A protein surface that mixes aromatic rings with carboxylates poses two chemical problems. The rings are suited to burial, whereas the acids pay to shed water unless they receive polar partners. The site in this case, on a MORN repeat variant from Helicobacter, combined both with a histidine-bearing helix.

Target sequence: MWKTYYENGNLKAKTPCKDDKAQGIARFYNKNGDMIMKVLYKDDEIQSITCTNGKQFTSEQLARIQHANNHIDEAIQIYNEL

The starting antibody Fv: VH: QVQLQESGAEVMKPGASVKISCKATGYNFKAFSMEWVKQRPGHGLEWIGEIFPGLGATYYNEKFKGKATFTADTSSNTAYMQLSSLTSEDSAVYYCARKALLSMYWGQGTTLTVSS VL: DIELTQSPATLSVTPGDSVSLSCRASQSVENNLHWYQQKSHESPRLLIKYISMPMSGIPSRFSGSGSGTDFTLSINSVETEDFGMYFCQQDYEYPFTFGGGTKLEIK

The predicted pose of the binder on its target:
Amino acid sequence: MWKTYYENGNLKAKTPCKDDKAQGIARFYNKNGDMIMKVLYKDDEIQSITCTNGKQFTSEQLARIQHANNHIDEAIQIYNEL
Amino acid sequence: QVQLQESGAEVMKPGASVKISCKATGYNFKAFSMEWVKQRPGHGLEWIGEIFPGLGATYYNEKFKGKATFTADTSSNTAYMQLSSLTSEDSAVYYCARKALLSMYWGQGTTLTVSS
Amino acid sequence: DIELTQSPATLSVTPGDSVSLSCRASQSVENNLHWYQQKSHESPRLLIKYISMPMSGIPSRFSGSGSGTDFTLSINSVETEDFGMYFCQQDYEYPFTFGGGTKLEIK
């Protein structure tokens, strides 16, 4: 399980991994500790994103996320702008 | 298994252009970026830039703008880097690398020698 | 550009010694700091990603630590196969950059 954190120490993401690749359901959180997204990975590739508030990303937003140099931060940023 | 196979060593004259290929197998080529890295003896590793084959988007280190041009052929899962107006400073080993969230795979490297 | 400064440039050690390699970033790279090993005539090999996450098959004597701008690669009880070059790398901000490297060599 790979975990990343905000500067305030709160969990930002936890991502299951297998064989050096993201594999399974990751959970992303906002700065307050609320879960905001579930992200399904297969061999490091994003398969789906489910937002907890019922929002959906457009195909263009998903492409931005998939191709960002830090797609966890990009996904959270886009979620906050919706 | 992810594998990146680069084209063979090249010996070129100053002023020429060269196109280095990187054939990818074992993953969804359009889902990940392909990085290009230069290594000269005594100069370490330099990031040239990257291409996102699914989008066709490219990012270049400013140092290599006008020198390097990236393309990709999604039908053959092959990334290309063209280096133009070659000088002796372009003599190096060039790597392609596939970056993902948690994994990283490198090609074997292509040696380019530019000599007069 | 984010500059990564590695020190020392060379570490001369005897097998069995424990060592620490330093990487300092000119500005915060958050968690986007990675460590590579490169032996002569080989491609770089990713050892540790995101400061402290070892790749599969990396011996447990390798560990990474640090935060923000100051990072360390530690090797407990160096073995003969560990000699070579070590680079840190950031992918937090374009252009991505590498440190100048630390050569680990036999004393």

Structures and changes in binding were all predicted by a model, and none was measured experimentally. HC and LC mark the binder's heavy and light chains, each numbered sequentially; residues without a chain label belong to the target.

At the outset, HC CDR-H3 lay against the strand residue W2 and the loop acid D44. CDR-H1 covered D44 and E45, CDR-H2 met the helical H67, and the light chain reached W2, D20 and N69. Each mutant was compared with the parent sequence, the best design up to that point.

## Mutant 1

HC F32L/F52Y caused a large predicted loss. HC F32, in CDR-H1, had rested against D44 and E45, but leucine only grazed H67. In CDR-H2, HC Y52 kept its packing on H67 and added a hydrogen bond to that residue's backbone. The new bond apparently could not offset the costs of the pair.

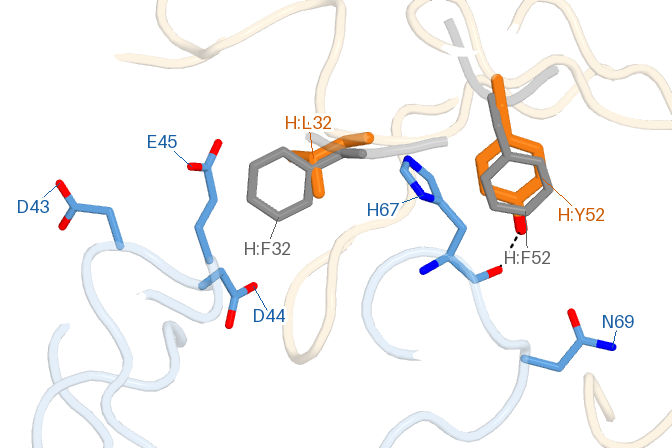
HC F32L/F52Y near target D44, E45 and H67, with old side chains gray, new ones orange and target residues blue. Throughout, dashed lines are the polar contacts of just the one model drawn; the description keeps to bonds found in a majority of the models.

## Mutant 2

With HC L102F, predicted affinity decreased. This CDR-H3 leucine had touched W2, K21 and A22 while its backbone hydrogen-bonded to D44. Phenylalanine reached T15 but gave up K21 and the bond, and LC Y92 lost its bond to N69. In this background, the larger ring seemed to disturb the seating of the loops.

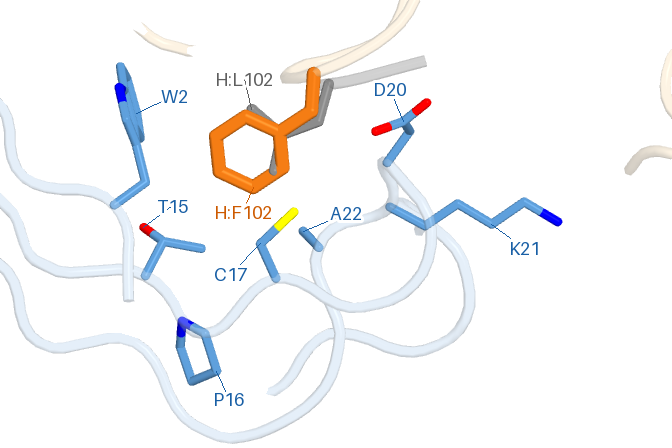
HC L102F beside target W2, T15, K21 and A22.

## Mutant 3

HC F32S with LC S56A/Y92L was far less likely to bind, by the model. No reliable pose emerged. The edits removed the ring over D44 and E45, the CDR-L2 hydroxyl bonded to D20, and a CDR-L3 ring at N69, so their costs could not be separated.

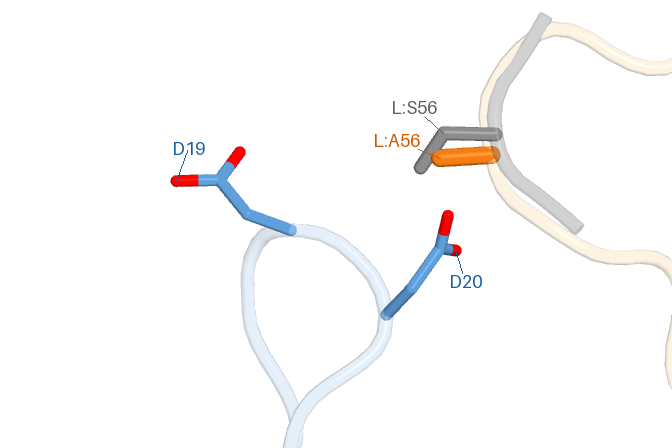
LC S56A near target D19 and D20, with the mutant overlaid on the parent's pose.

## Mutant 4

The modelled interface deteriorated sharply with HC F32M and LC N32W, and the complex could not be placed with confidence. Methionine replaced a flat ring with a flexible chain, while tryptophan added bulk where a CDR-L1 asparagine had just brushed N70. Either could have spoiled the fit.

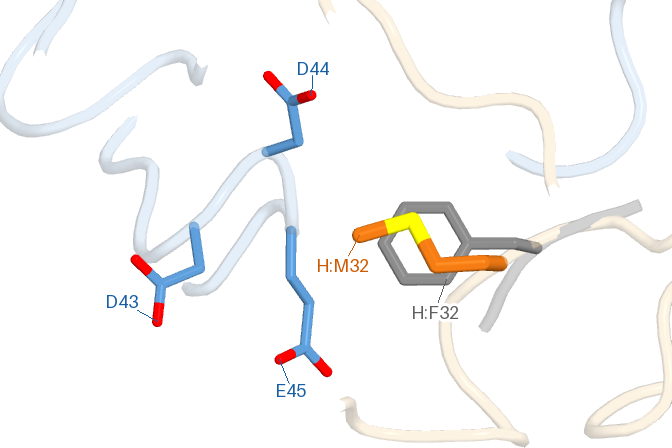
HC F32M beside target D43, D44 and E45.

## Mutant 5

HC L102H with LC Y50F/Y92L was predicted to bind much more weakly. The pose shifted: HC H102 retained only W2, LC F50 lost the tyrosine's contact with W2, and LC L92 no longer bonded to N69. HC L101 also left W2 and Y41. A new salt bridge from HC R98 to D44 accompanied these losses, but apparently could not replace the packing.

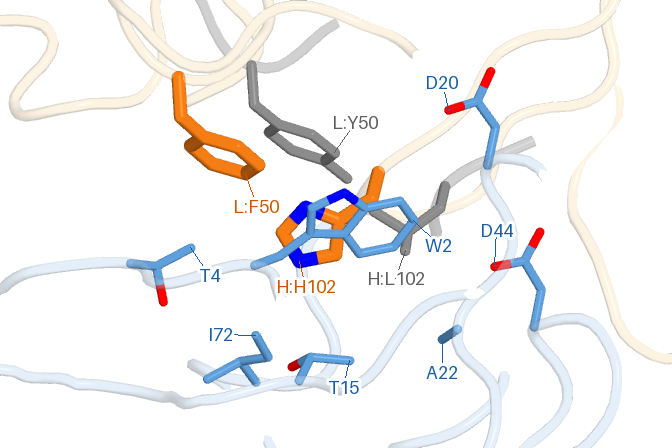
HC L102H and LC Y50F near target W2, T15, A22 and D44.

## Mutant 6

HC L102R alone produced a large predicted loss and left no dependable pose. Acids nearby might have seemed to invite arginine, but the leucine's actual packing partners were W2, K21 and A22. A charged group was probably hard to accommodate in that largely nonpolar niche, next to a lysine.

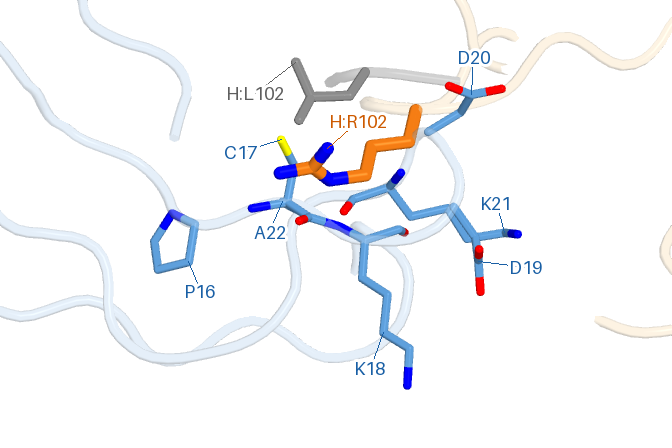
HC L102R overlaid on the parent's pose, near the target loop from P16 to A22.

## Mutant 7

Predicted affinity was essentially unchanged by HC F52I, and the parent sequence was kept. Isoleucine lay against H67 as phenylalanine had, suggesting that hydrophobic cover sufficed here without aromaticity.

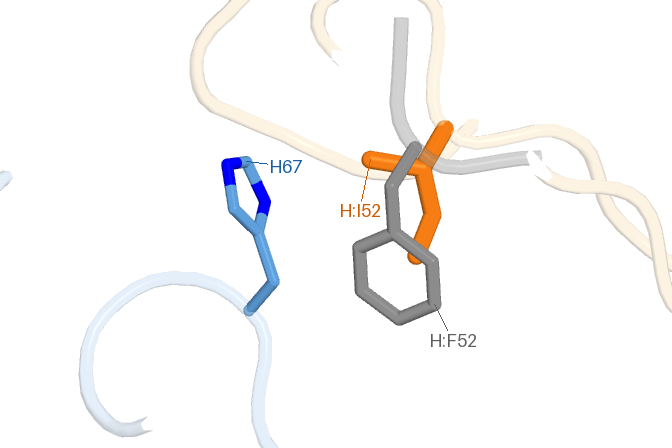
HC F52I next to target H67.

## Mutant 8

HC K99L with LC S56K made binding much less likely in the model, which found no convincing arrangement. HC K99 had scarcely met N69, though it supplied positive charge in CDR-H3. LC S56 had bonded to D20 through both backbone and side chain, a short-range geometry that lysine might not reproduce despite its complementary charge.

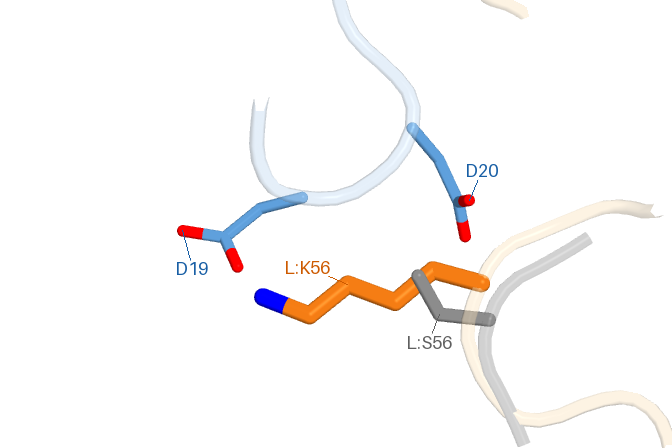
LC S56K near target D19 and D20, superposed on the parent's pose.

## Mutant 9

Predicted affinity fell steeply with HC F32Y/F52Y, and the pose became uncertain. Both rings survived, each gaining a hydroxyl, one by D44 and E45 and the other by H67. Hydroxyls need room and a bonding partner, and at least one may have lacked them.

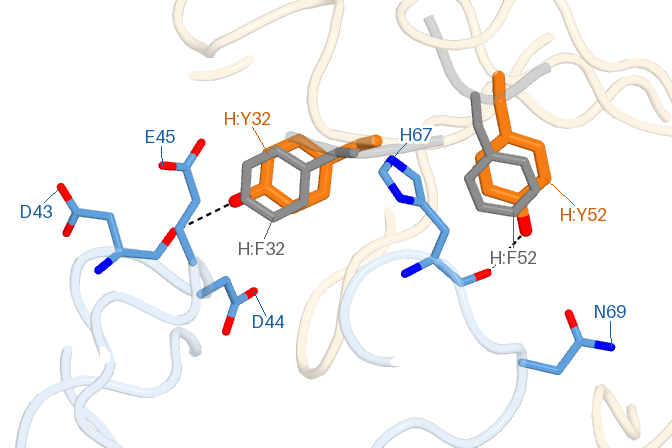
HC F32Y/F52Y near target D44, E45, H67 and N69.

## Mutant 10

HC F32Y/S103N gave a large predicted loss, without a trustworthy pose. HC S103, in CDR-H3, had held D44 with its backbone and hydroxyl. Both edits enlarged residues bordering that acid, so crowding was a plausible cause.

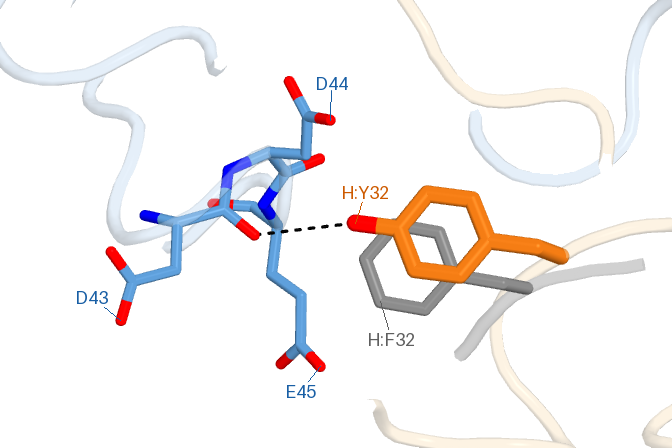
HC F32Y beside target D43, D44 and E45.

## Mutant 11

For HC F32R/L101D with LC F96L, the modelled interface deteriorated severely. HC L101 had nestled among W2, Y41, H71 and I72, an unpromising place for a carboxylate. The antibody adopted a different pose, in which HC D101 paired with K38, HC R32 bonded to the backbone of G54 and K55, and LC L96 lacked the former ring's contact with N69. The new charges had found partners only away from the original site.

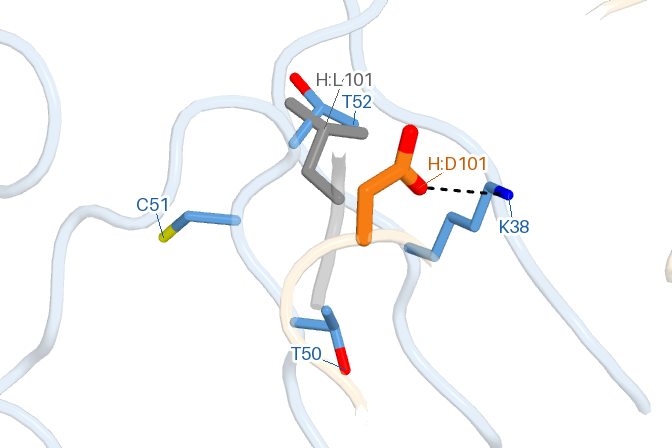
HC L101D near target K38 and T52, with the old binder laid onto the new pose.

## Mutant 12

LC D91G increased predicted affinity and became the parent sequence. This CDR-L3 position made only marginal contact with N69 before and after, so direct contacts did not explain the result. Removing a carboxylate near an acid-rich target, or freeing the loop's backbone, may have helped.

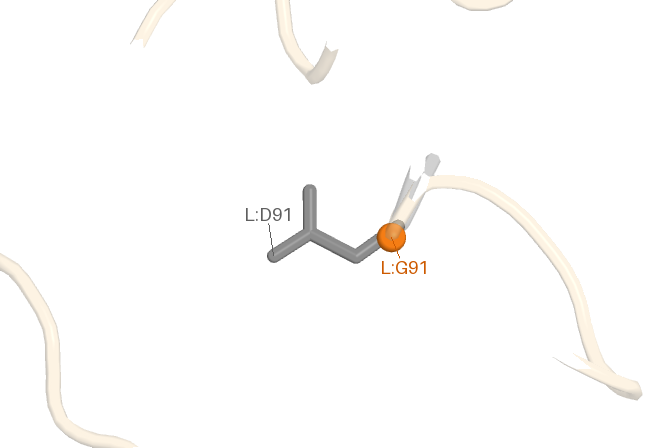
LC D91G, with no target residue close enough to be drawn.

## Mutant 13

HC S33N/L102F was predicted to bind more tightly, and both edits were carried forward. HC S33 had made no consistent contact, whereas asparagine reached from CDR-H1 to hydrogen-bond with the backbone and side chain of H67. HC F102 added T15 while retaining W2, C17, K21, A22 and the backbone bond to D44.

The same phenylalanine had brought a predicted loss in mutant 2. Its fit therefore seemed to depend on HC N33, LC G91 or both, and neither new edit could claim the gain alone.

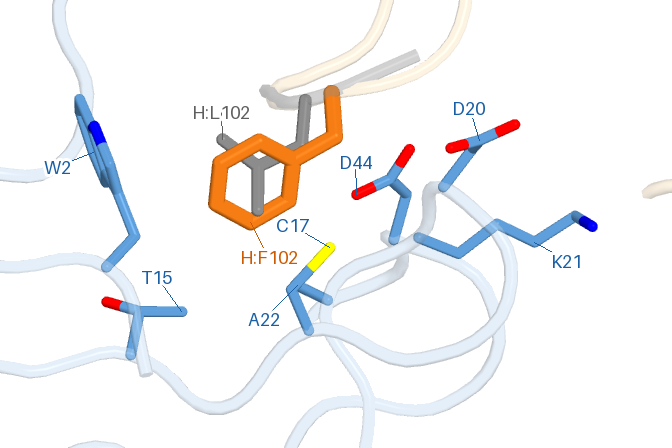
HC L102F among target W2, T15, C17, K21, A22 and D44.

## Mutant 14

Predicted affinity decreased sharply with LC Y50L. The CDR-L2 tyrosine had packed against W2, while leucine only skimmed T4, and CDR-H2 lost contacts with A63, Q66 and H67. A broad ring probably helped orient the whole Fv. Since phenylalanine had also lost W2 in mutant 5, albeit alongside other edits, aromaticity alone might not suffice.

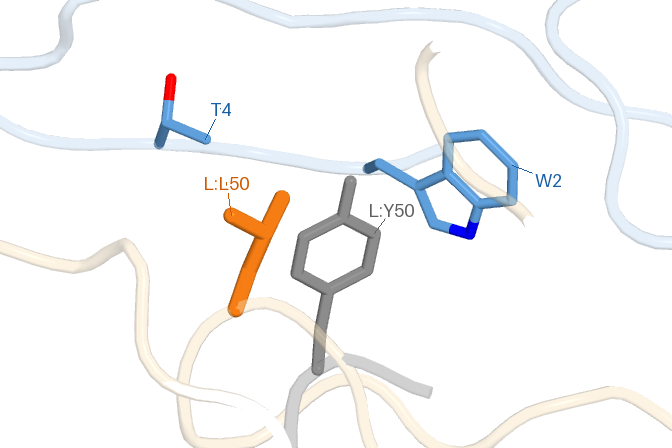
LC Y50L near target W2 and T4.

## Mutant 15

HC E50R with LC Y92L left the modelled interface about as good as before and was not adopted. HC position 50, in CDR-H2, stayed at the fringe of H67 with either charge. LC L92 preserved the bond to N69, which came from the backbone and evidently did not require tyrosine.

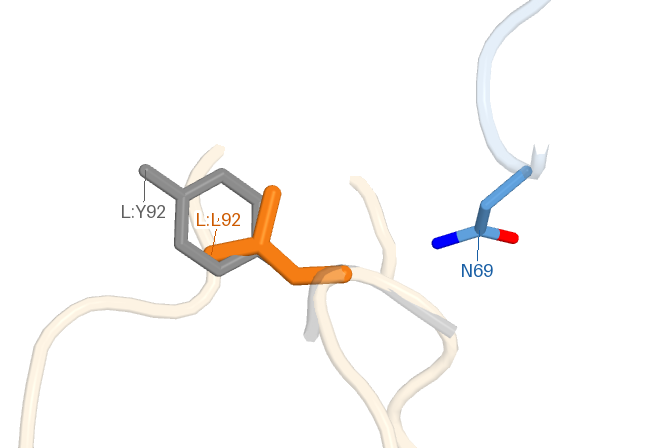
LC Y92L beside target N69.

## Mutant 16

The modelled interface improved with HC L55V and LC N31I/N32R, and all three were retained. In CDR-L1, LC I31 packed on W2, which asparagine had hardly reached. LC R32 lay against N70 and hydrogen-bonded to it, where there had been no stable contact. The shorter HC V55 drew back from A63.

HC R98 gained a salt bridge to D44, while HC F102 and HC S103 lost their backbone bonds to that acid and HC N33 lost its bond to the H67 side chain. The added CDR-L1 contacts plausibly contributed, but no edit was tested alone.

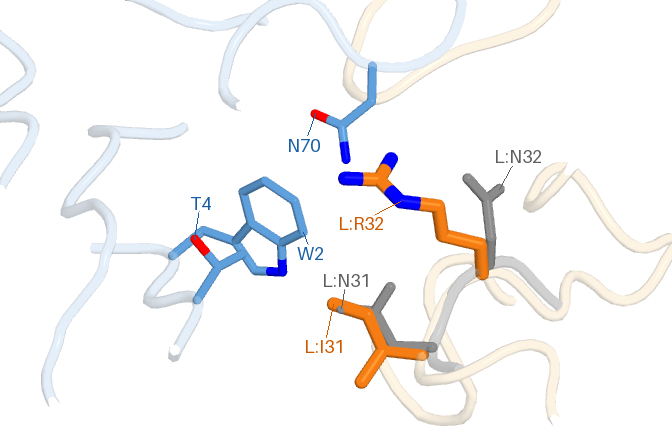
LC N31I/N32R near target W2, T4 and N70.

## What the site favored

Mutant 16 was the best design overall, predicted to bind far more tightly than the start and modelled with a confident interface. It carried HC S33N/L55V/L102F and LC N31I/N32R/D91G.

Final sequence: VH: QVQLQESGAEVMKPGASVKISCKATGYNFKAFNMEWVKQRPGHGLEWIGEIFPGVGATYYNEKFKGKATFTADTSSNTAYMQLSSLTSEDSAVYYCARKALFSMYWGQGTTLTVSS VL: DIELTQSPATLSVTPGDSVSLSCRASQSVEIRLHWYQQKSHESPRLLIKYISMPMSGIPSRFSGSGSGTDFTLSINSVETEDFGMYFCQQGYEYPFTFGGGTKLEIK

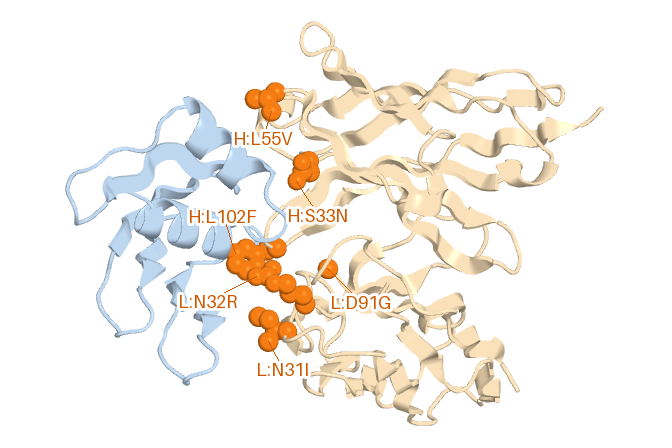
The final complex, with the target pale blue, the binder pale orange and side chains that differ from the start as orange spheres.

The predictions favored a hydrophobic collar around W2, formed by HC L101, HC F102, LC I31 and LC Y50, with the phenylalanine fitting only in a suitable background. Around it, they favored well-placed polar partners: HC N28 for E45, HC R98 for D44, LC K49 and LC S56 for D20, HC N33 for the H67 backbone, and LC R32 for N70. Glycine was preferred to aspartate at LC 91. HC 52 accepted either a ring or a branched hydrophobe, and LC 92 appeared to need mainly its backbone.

The predictions argued against arginine at HC 102 and leucine at LC 50. They also counseled against a carboxylate at HC 101 and against replacing HC F32 or LC S56, although those edits were only tested in combinations. New salt bridges were no remedy when the packing around W2 was lost.